Researcher: This site mixes a proline-rich loop and hydrophobic patches with exposed charges, so an antibody has to cover the nonpolar surface while accommodating both acidic and basic side chains. The target is a nuclear transport factor 2 family protein from Streptomyces, possibly just one domain of it.

Target sequence: MSDAVLPDWFAHALEGFTAGDMERFVKIYHPDAVHEFPIGPAPAPERLEGREAIGEYLKSVPERGKFDAIDVLSVRDMGSNPQAEGELVIEAQGRGAFHDGTPFETRYVWFVKHQDRQVRNFREYVTLRLSELPD

Starting Fv, heavy and light variable domains: VH: QVQLVQSGSELKKPGASVRISCKASGYTDKFSVMNWVRQAPGQGLEWMGWIRIYDGKPTYAQAFTGRFVFSLDTSVNTAYLQINSLEAGDTAVYYCARPLFPFVLGLKYWGQGTLVTVSS VL: QSALTQPPSASGSPGQSVTISCTGTSSDVFLLLYISWYQQHPGSAPKLIIYEFRFRPSGVPDRFSGSKSGNTASLTVSGLQAEDEADYYCSSFGSDNTFVFGGGTKLTVL

This is the structural model for those sequences.
Amino acid sequence: MSDAVLPDWFAHALEGFTAGDMERFVKIYHPDAVHEFPIGPAPAPERLEGREAIGEYLKSVPERGKFDAIDVLSVRDMGSNPQAEGELVIEAQGRGAFHDGTPFETRYVWFVKHQDRQVRNFREYVTLRLSELPD
Amino acid sequence: QVQLVQSGSELKKPGASVRISCKASGYTDKFSVMNWVRQAPGQGLEWMGWIRIYDGKPTYAQAFTGRFVFSLDTSVNTAYLQINSLEAGDTAVYYCARPLFPFVLGLKYWGQGTLVTVSS
Amino acid sequence: QSALTQPPSASGSPGQSVTISCTGTSSDVFLLLYISWYQQHPGSAPKLIIYEFRFRPSGVPDRFSGSKSGNTASLTVSGLQAEDEADYYCSSFGSDNTFVFGGGTKLTVL
Repeated sequence: MSDAVLPDWFAHALEGFTAGDMERFVKIYHPDAVHEFPIGPAPAPERLEGREAIGEYLKSVPERGKFDAIDVLSVRDMGSNPQAEGELVIEAQGRGAFHDGTPFETRYVWFVKHQDRQVRNFREYVTLRLSELPD
Repeated sequence: QVQLVQSGSELKKPGASVRISCKASGYTDKFSVMNWVRQAPGQGLEWMGWIRIYDGKPTYAQAFTGRFVFSLDTSVNTAYLQINSLEAGDTAVYYCARPLFPFVLGLKYWGQGTLVTVSS
Repeated sequence: QSALTQPPSASGSPGQSVTISCTGTSSDVFLLLYISWYQQHPGSAPKLIIYEFRFRPSGVPDRFSGSKSGNTASLTVSGLQAEDEADYYCSSFGSDNTFVFGGGTKLTVL
């Protein structure tokens, strides 16, 4: 495994996500892509099948709050499989606030399988860290 | 702002059924849950379970797996609690409640409560 | 099985501070990350005052604060006012993927 540069098509989409342009981010998914949340509270969807379902979910995110930044902390290229499908492991950190003004921080590990500049499988591990308020 | 408006109070005999509605207005996130909470007279809050808005999948607390049925009509933004084979011990106020955000389980939005009285 | 224990009552005089505890039967610190606190006046629905053990929703006065230590979450009400007289409940998401309320604490303002 080696440190890698975030692909330009992913970086451009992630800038869209940070700015609330979810359509830009959704467009990098293959129509049959899968987005998974292996660890999360029971109310959240565990798995989204297809770009349409993924897009519907992602478009709801700006309705809860606003990101100030999403910083990519590391990128690792796991190489290709026999079907020429690439895989990246990405560590990222988000900061923002909910619409009621409550600040949040997020930490991510993303396993992204991609082919032809499109996401085929996106496995997202996320933790929410709320900024500490003065006691 | 989300508001939850519940159906009016009910007076029932043992063995009957009741259906309580909870209509959401204002913006609501479909990737959330509707919770049901019971409070018997003079008692504390008791979580009954939730129903996932996205797909209508219910989750019941163990004590409420049987006579209690959660459902949704998403076309009118309404959740339902049906209680079958009512017993005197079902006399309580029933609340619907929604969390502030999907990954934050604090119940920010509450209905006004529906009193169900079961007496012979 | 998860359970949350609260003292049945608490009291204080106007202007004082009162702390209400909420103790889990589990040593799992992750359960305390989901602690929420509710205020309920007679005849009214509960009101969320603290979530994620320490954060206030918009509109909740900053004299309400939350903290945790070990298996215990605490709600502190400073500068007590007459309207703070109410029932207070904690809640959490248990290790068995169920939601649970504490038994409640009646706060009396003397």

How does the starting design engage the site?

Modeller: All structures and binding effects here are computed, not measured. Numbering runs sequentially along each chain and follows no antibody scheme. Heavy F31, V33, W50, R52 and F103 gather around the target loop from P41 to E46. Heavy D29, K30 and R52 form salt bridges with target R64, E56 and E46, respectively. The light chain mainly meets the region around target T102 and L130. Each variant is compared with the baseline, the best design so far.

Researcher: What does heavy F31Y + light F55S do?

Modeller: It ranks about level with the baseline, which stays. In CDR-H1, heavy Y31 keeps the phenylalanine's contacts with target P45, Y57 and S60, though not E56. In CDR-L2, serine gives up the hold light F55 has on target T102, L130 and S131. Heavy R52 also loses its hydrogen bond to the target A44 backbone. I infer that tyrosine is an acceptable ring at heavy 31 and that the light 55 ring is dispensable.

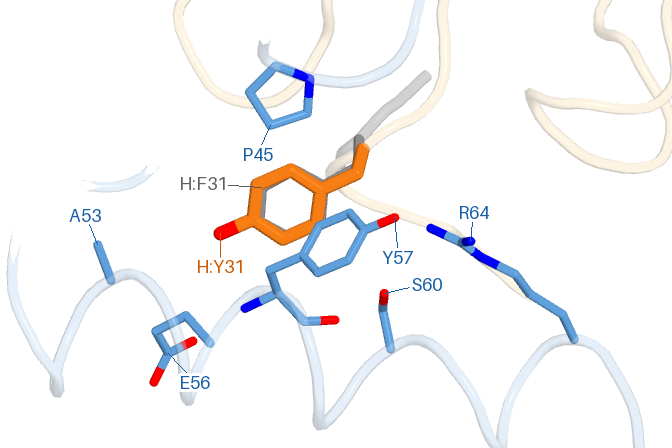
Heavy F31Y is shown near target P45, E56, Y57 and S60, with the old side chain gray, the new one orange and target residues blue. Throughout, dashed lines are the polar contacts of just the one model drawn; a bond that most other predictions lack is treated as absent in the text.

Researcher: And heavy Y54N + light R56Y?

Modeller: The predicted effect is negative. In the baseline, heavy Y54 in CDR-H2 only grazes target A53, and light R56 in CDR-L2 only grazes T102. The variant cannot be placed reliably on the target, so its contacts are unknown. Such faint starting contacts do not explain the drop.

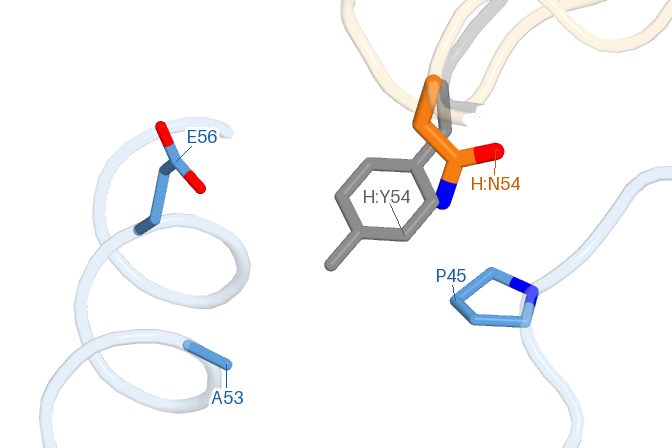
Heavy Y54N, laid onto the earlier design's pose, is shown with target P45, A53 and E56.

Researcher: How about heavy F31Q + heavy R52F?

Modeller: That scores far below the baseline, and its binding geometry is uncertain. Heavy F31 lies between target P45 and the helix carrying Y57, where glutamine would offer a flexible polar group in place of a ring. Heavy R52, in CDR-H2, rests against target P43, hydrogen-bonds to the A44 backbone and pairs with E46. Phenylalanine can make neither polar interaction. Either loss could account for the result.

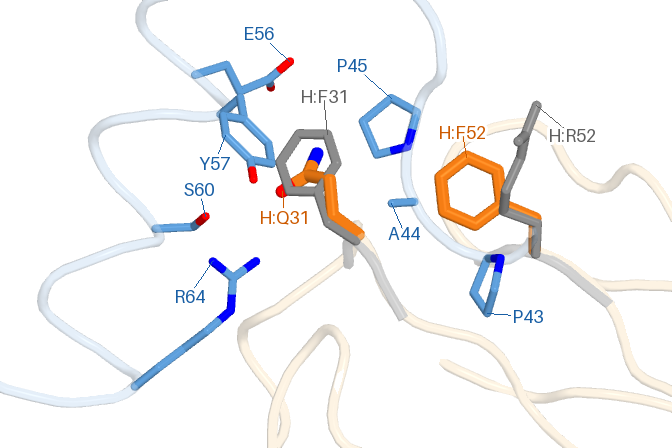
Heavy F31Q + heavy R52F, laid onto the earlier design's pose, is shown with target P43, A44, P45, E56, Y57 and S60.

Researcher: What happens with heavy F31A + light Y51N?

Modeller: It underperforms in silico, with no dependable model of the complex. Alanine removes the ring that spans target P45, E56, Y57 and S60. Light Y51, a framework residue, hydrogen-bonds to target T102, and the shorter asparagine may not reach that far. The two effects cannot be separated.

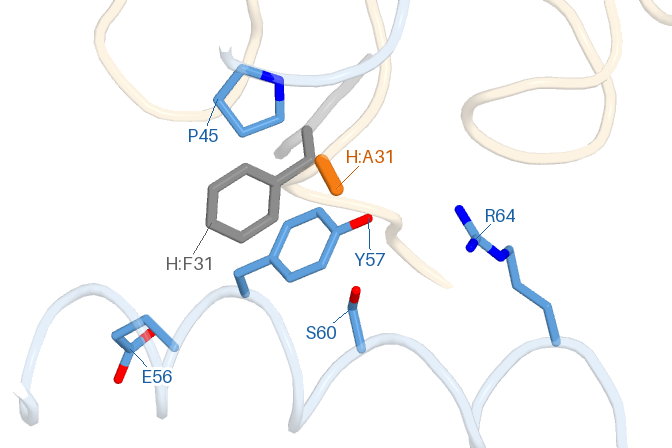
Heavy F31A is shown with target P45, E56, Y57, S60 and R64.

Researcher: What about light E52L + light S58N?

Modeller: This variant ranks higher and becomes the baseline. Both swaps are in CDR-L2. Light E52 lies against target L130, whereas leucine just brushes L128. Light N58 touches target D100 more faintly than serine does, and heavy F103 loses contact with target A44. The contacts therefore do not explain the gain. Removing a carboxylate from beside nonpolar leucines could be favorable, but neither swap is tested alone.

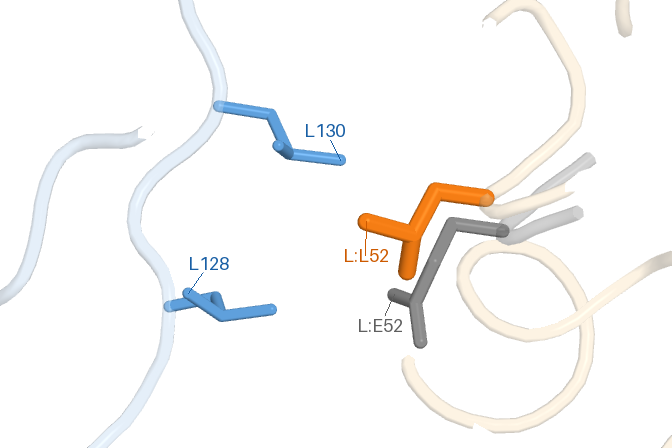
Light E52L is shown beside target L128 and L130.

Researcher: On that baseline, what does heavy Y27A + light F55V give?

Modeller: The predicted effect is about neutral, so neither is kept. Heavy Y27 in CDR-H1 leans on target E63, and light F55 now covers T102 and P103. Neither smaller replacement keeps a lasting contact. The hydrogen bonds from heavy R52 to target A44 and from light Y51 to target T102 also go. Both rings appear peripheral, which agrees with the earlier serine at light 55.

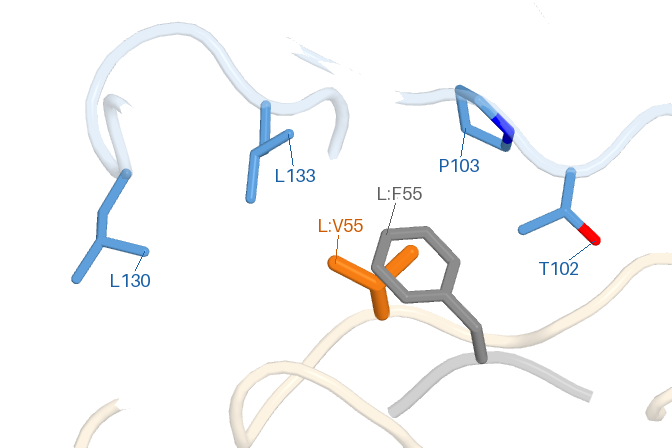
Light F55V is shown with target T102, P103, L130 and L133.

Researcher: And heavy D29T + heavy P102M?

Modeller: That pair is expected to hurt. Both original residues meet target R64, heavy D29 through a salt bridge and heavy P102, in CDR-H3, through close packing. Threonine removes the negative charge, and methionine removes proline's restraint on the backbone. Either might loosen this region, but the variant's placement is too uncertain to tell.

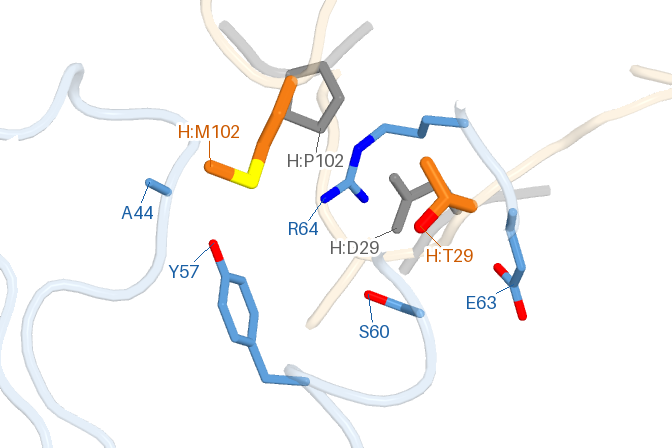
Heavy D29T + heavy P102M is shown with target A44, Y57, S60, E63 and R64.

Researcher: How does heavy F31V + heavy L100I fare?

Modeller: It ranks much lower, without a trustworthy bound arrangement. Valine is hydrophobic, but short and branched, so it probably cannot cover target P45 and Y57 as the ring does. Heavy L100 in CDR-H3 has only a glancing contact with target D100, though isoleucine could alter the loop's shape. The results at heavy 31 fit a preference for an aromatic ring, with the caveat that each involves a second swap.

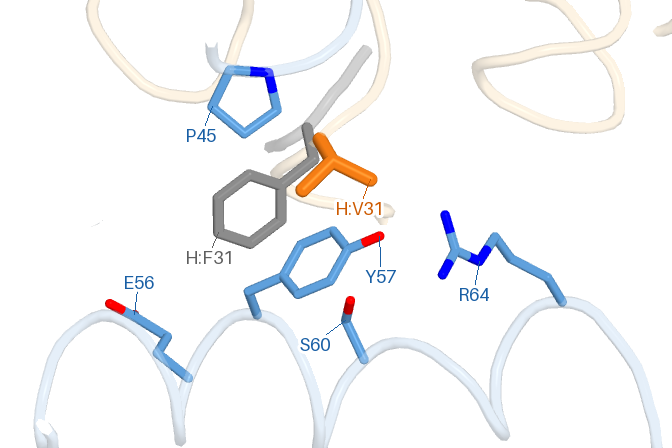
Heavy F31V is shown with target P45, E56, Y57, S60 and R64.

Researcher: What about heavy D29W + light P57R?

Modeller: The predicted effect is strongly negative, and no clear binding mode emerges. Tryptophan puts a bulky neutral ring where aspartate pairs with target R64. Light P57 has no persistent target contact, but may help shape CDR-L2. Both replacements of heavy D29 remove its charge and appear in poorer variants, which suggests the salt bridge matters without proving it.

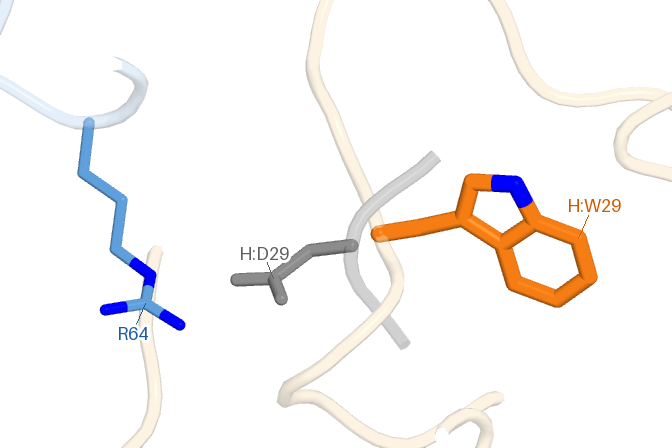
Heavy D29W is shown beside target R64.

Researcher: And heavy W50Y + heavy F103L?

Modeller: It scores below the baseline. In CDR-H2, heavy W50 sits against target A42, while the smaller tyrosine only skims A42 and P43. In CDR-H3, leucine keeps the contact heavy F103 makes with target P41. Both swaps shrink a side chain, so thinner coverage of this nonpolar loop is a plausible cause.

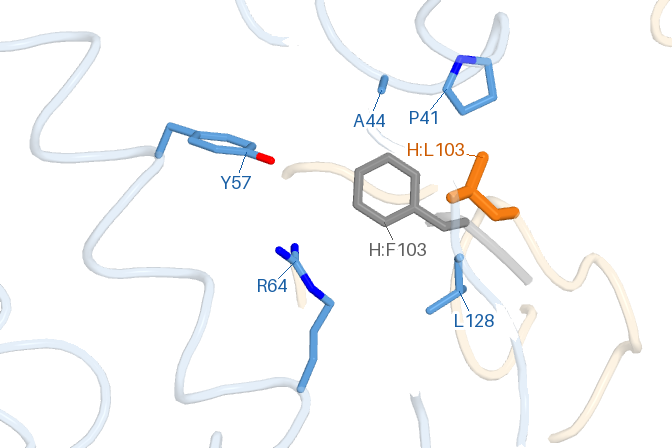
Heavy F103L is shown with target P41, A44, Y57, R64 and L128.

Researcher: What does heavy P102I + heavy F103Y do?

Modeller: It ranks about the same, and the baseline stands. Heavy I102 meets target P43 and A44, where proline meets R64. Heavy Y103 keeps target P41 and adds G40, A44 and V126. Heavy D29, L100 and K108 gain packing with target R64, F98 and D100, respectively. However, heavy W50 leaves target A42, and heavy R52 loses both its backbone hydrogen bond and its salt bridge. The gains and losses may simply cancel.

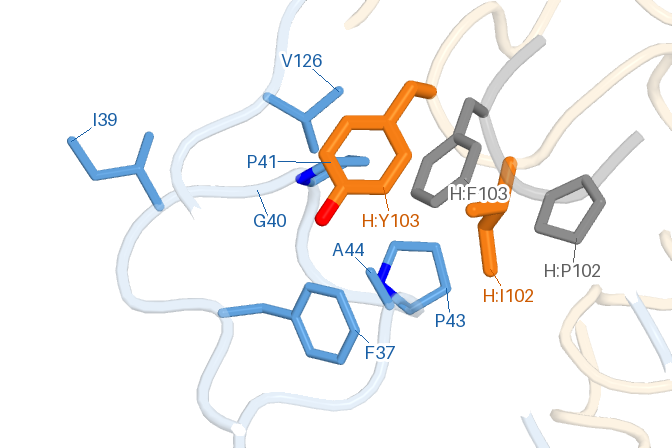
Heavy P102I + heavy F103Y is shown with target G40, P41, P43, A44 and V126.

Researcher: How about heavy P102Q + light R54S?

Modeller: That underperforms by a wide margin in silico, and its position on the target is unresolved. Glutamine replaces the proline against target R64 with a polar group near a largely nonpolar loop. In CDR-L2, serine is probably too short to keep light R54's current contact with target L133. Either could contribute.

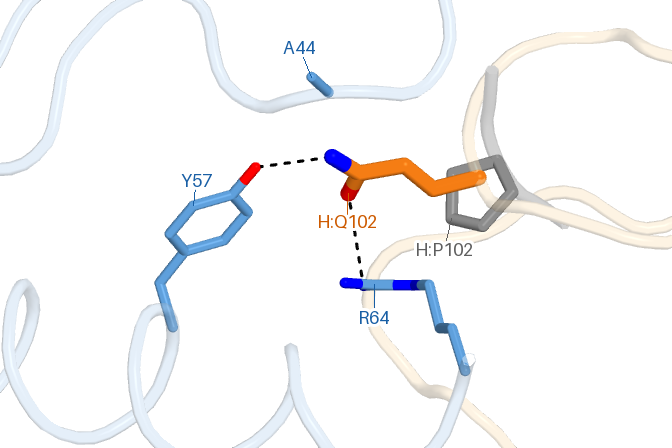
Heavy P102Q is shown with target A44, Y57 and R64.

Researcher: And heavy F101N + heavy P102F?

Modeller: This outperforms the baseline in silico, and both swaps carry forward. Heavy N101 keeps the contact with target F98. Heavy F102 retains target R64 and also reaches P41, P43, A44 and Y57, linking loop and helix. Heavy Y54 gains target L48, and heavy F103 gains T106 and V126. I infer that a broad, rigid ring fills this space better than methionine, isoleucine or glutamine, although the neighboring asparagine may share the credit.

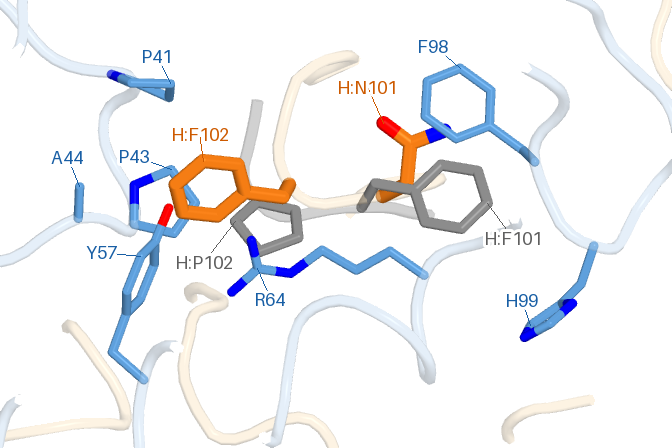
Heavy F101N + heavy P102F is shown with target P41, P43, A44, Y57, R64 and F98.

Researcher: What about light R54K + light F93Y?

Modeller: The predicted effect is positive, making this the baseline. In the preceding model, light R54 pairs with target D135, and light F93 in CDR-L3 grazes A42. Neither replacement holds a consistent contact. Elsewhere, heavy V33 gains target A42, and heavy D29 no longer sits close to the like-charged target E63. A small shift in the fit may be responsible, since the swapped residues' own contacts do not explain it.

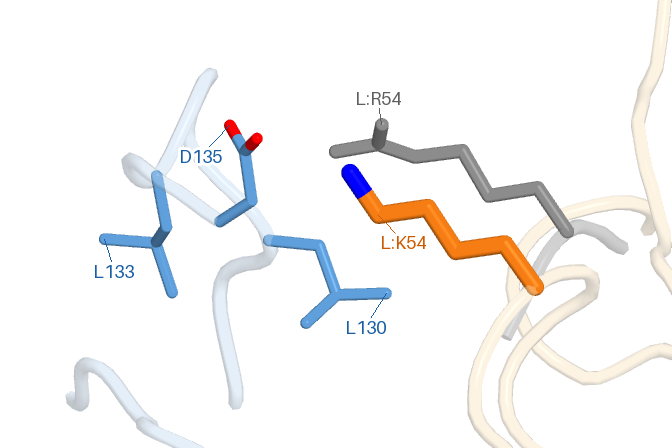
Light R54K is shown with target L130, L133 and D135.

Researcher: Which design comes out best overall?

Modeller: The one carrying heavy F101N + P102F and light E52L + R54K + S58N + F93Y. It ranks far higher than the start, and its interface is predicted with confidence.

Final sequence: VH: QVQLVQSGSELKKPGASVRISCKASGYTDKFSVMNWVRQAPGQGLEWMGWIRIYDGKPTYAQAFTGRFVFSLDTSVNTAYLQINSLEAGDTAVYYCARPLNFFVLGLKYWGQGTLVTVSS VL: QSALTQPPSASGSPGQSVTISCTGTSSDVFLLLYISWYQQHPGSAPKLIIYLFKFRPNGVPDRFSGSKSGNTASLTVSGLQAEDEADYYCSSYGSDNTFVFGGGTKLTVL

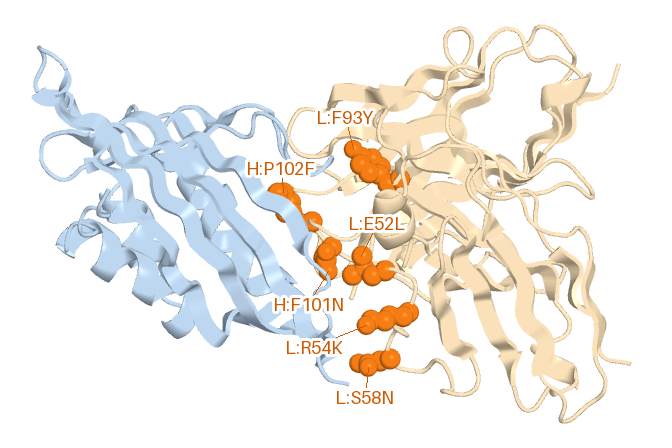
The whole final complex is shown with the target pale blue, the binder pale orange and side chains that differ from the start as orange spheres.

Researcher: So what does this target want from a binder?

Modeller: The predictions favor aromatic coverage of the target's proline-rich loop and the neighboring helix. That means phenylalanine or tyrosine at heavy 31, phenylalanine at heavy 102, and large rings at heavy 50 and 103. Around that core they favor complementary charges: heavy D29 with target R64, heavy K30 with target E56, and heavy R52 and K57 with target E46. On the light chain, leucine at 52 suits target L128 and L130, and Y51 supplies hydrogen bonds to target D100 and T102. The rings at heavy 27 and light 55 look optional.

Since every swap comes paired, these preferences remain inferences. The predictions argue against small or nonaromatic side chains at heavy 31, glutamine or methionine at heavy 102, and removing the charge at heavy 29 or 52. They also give little reason to chase new contacts at the cost of established ones.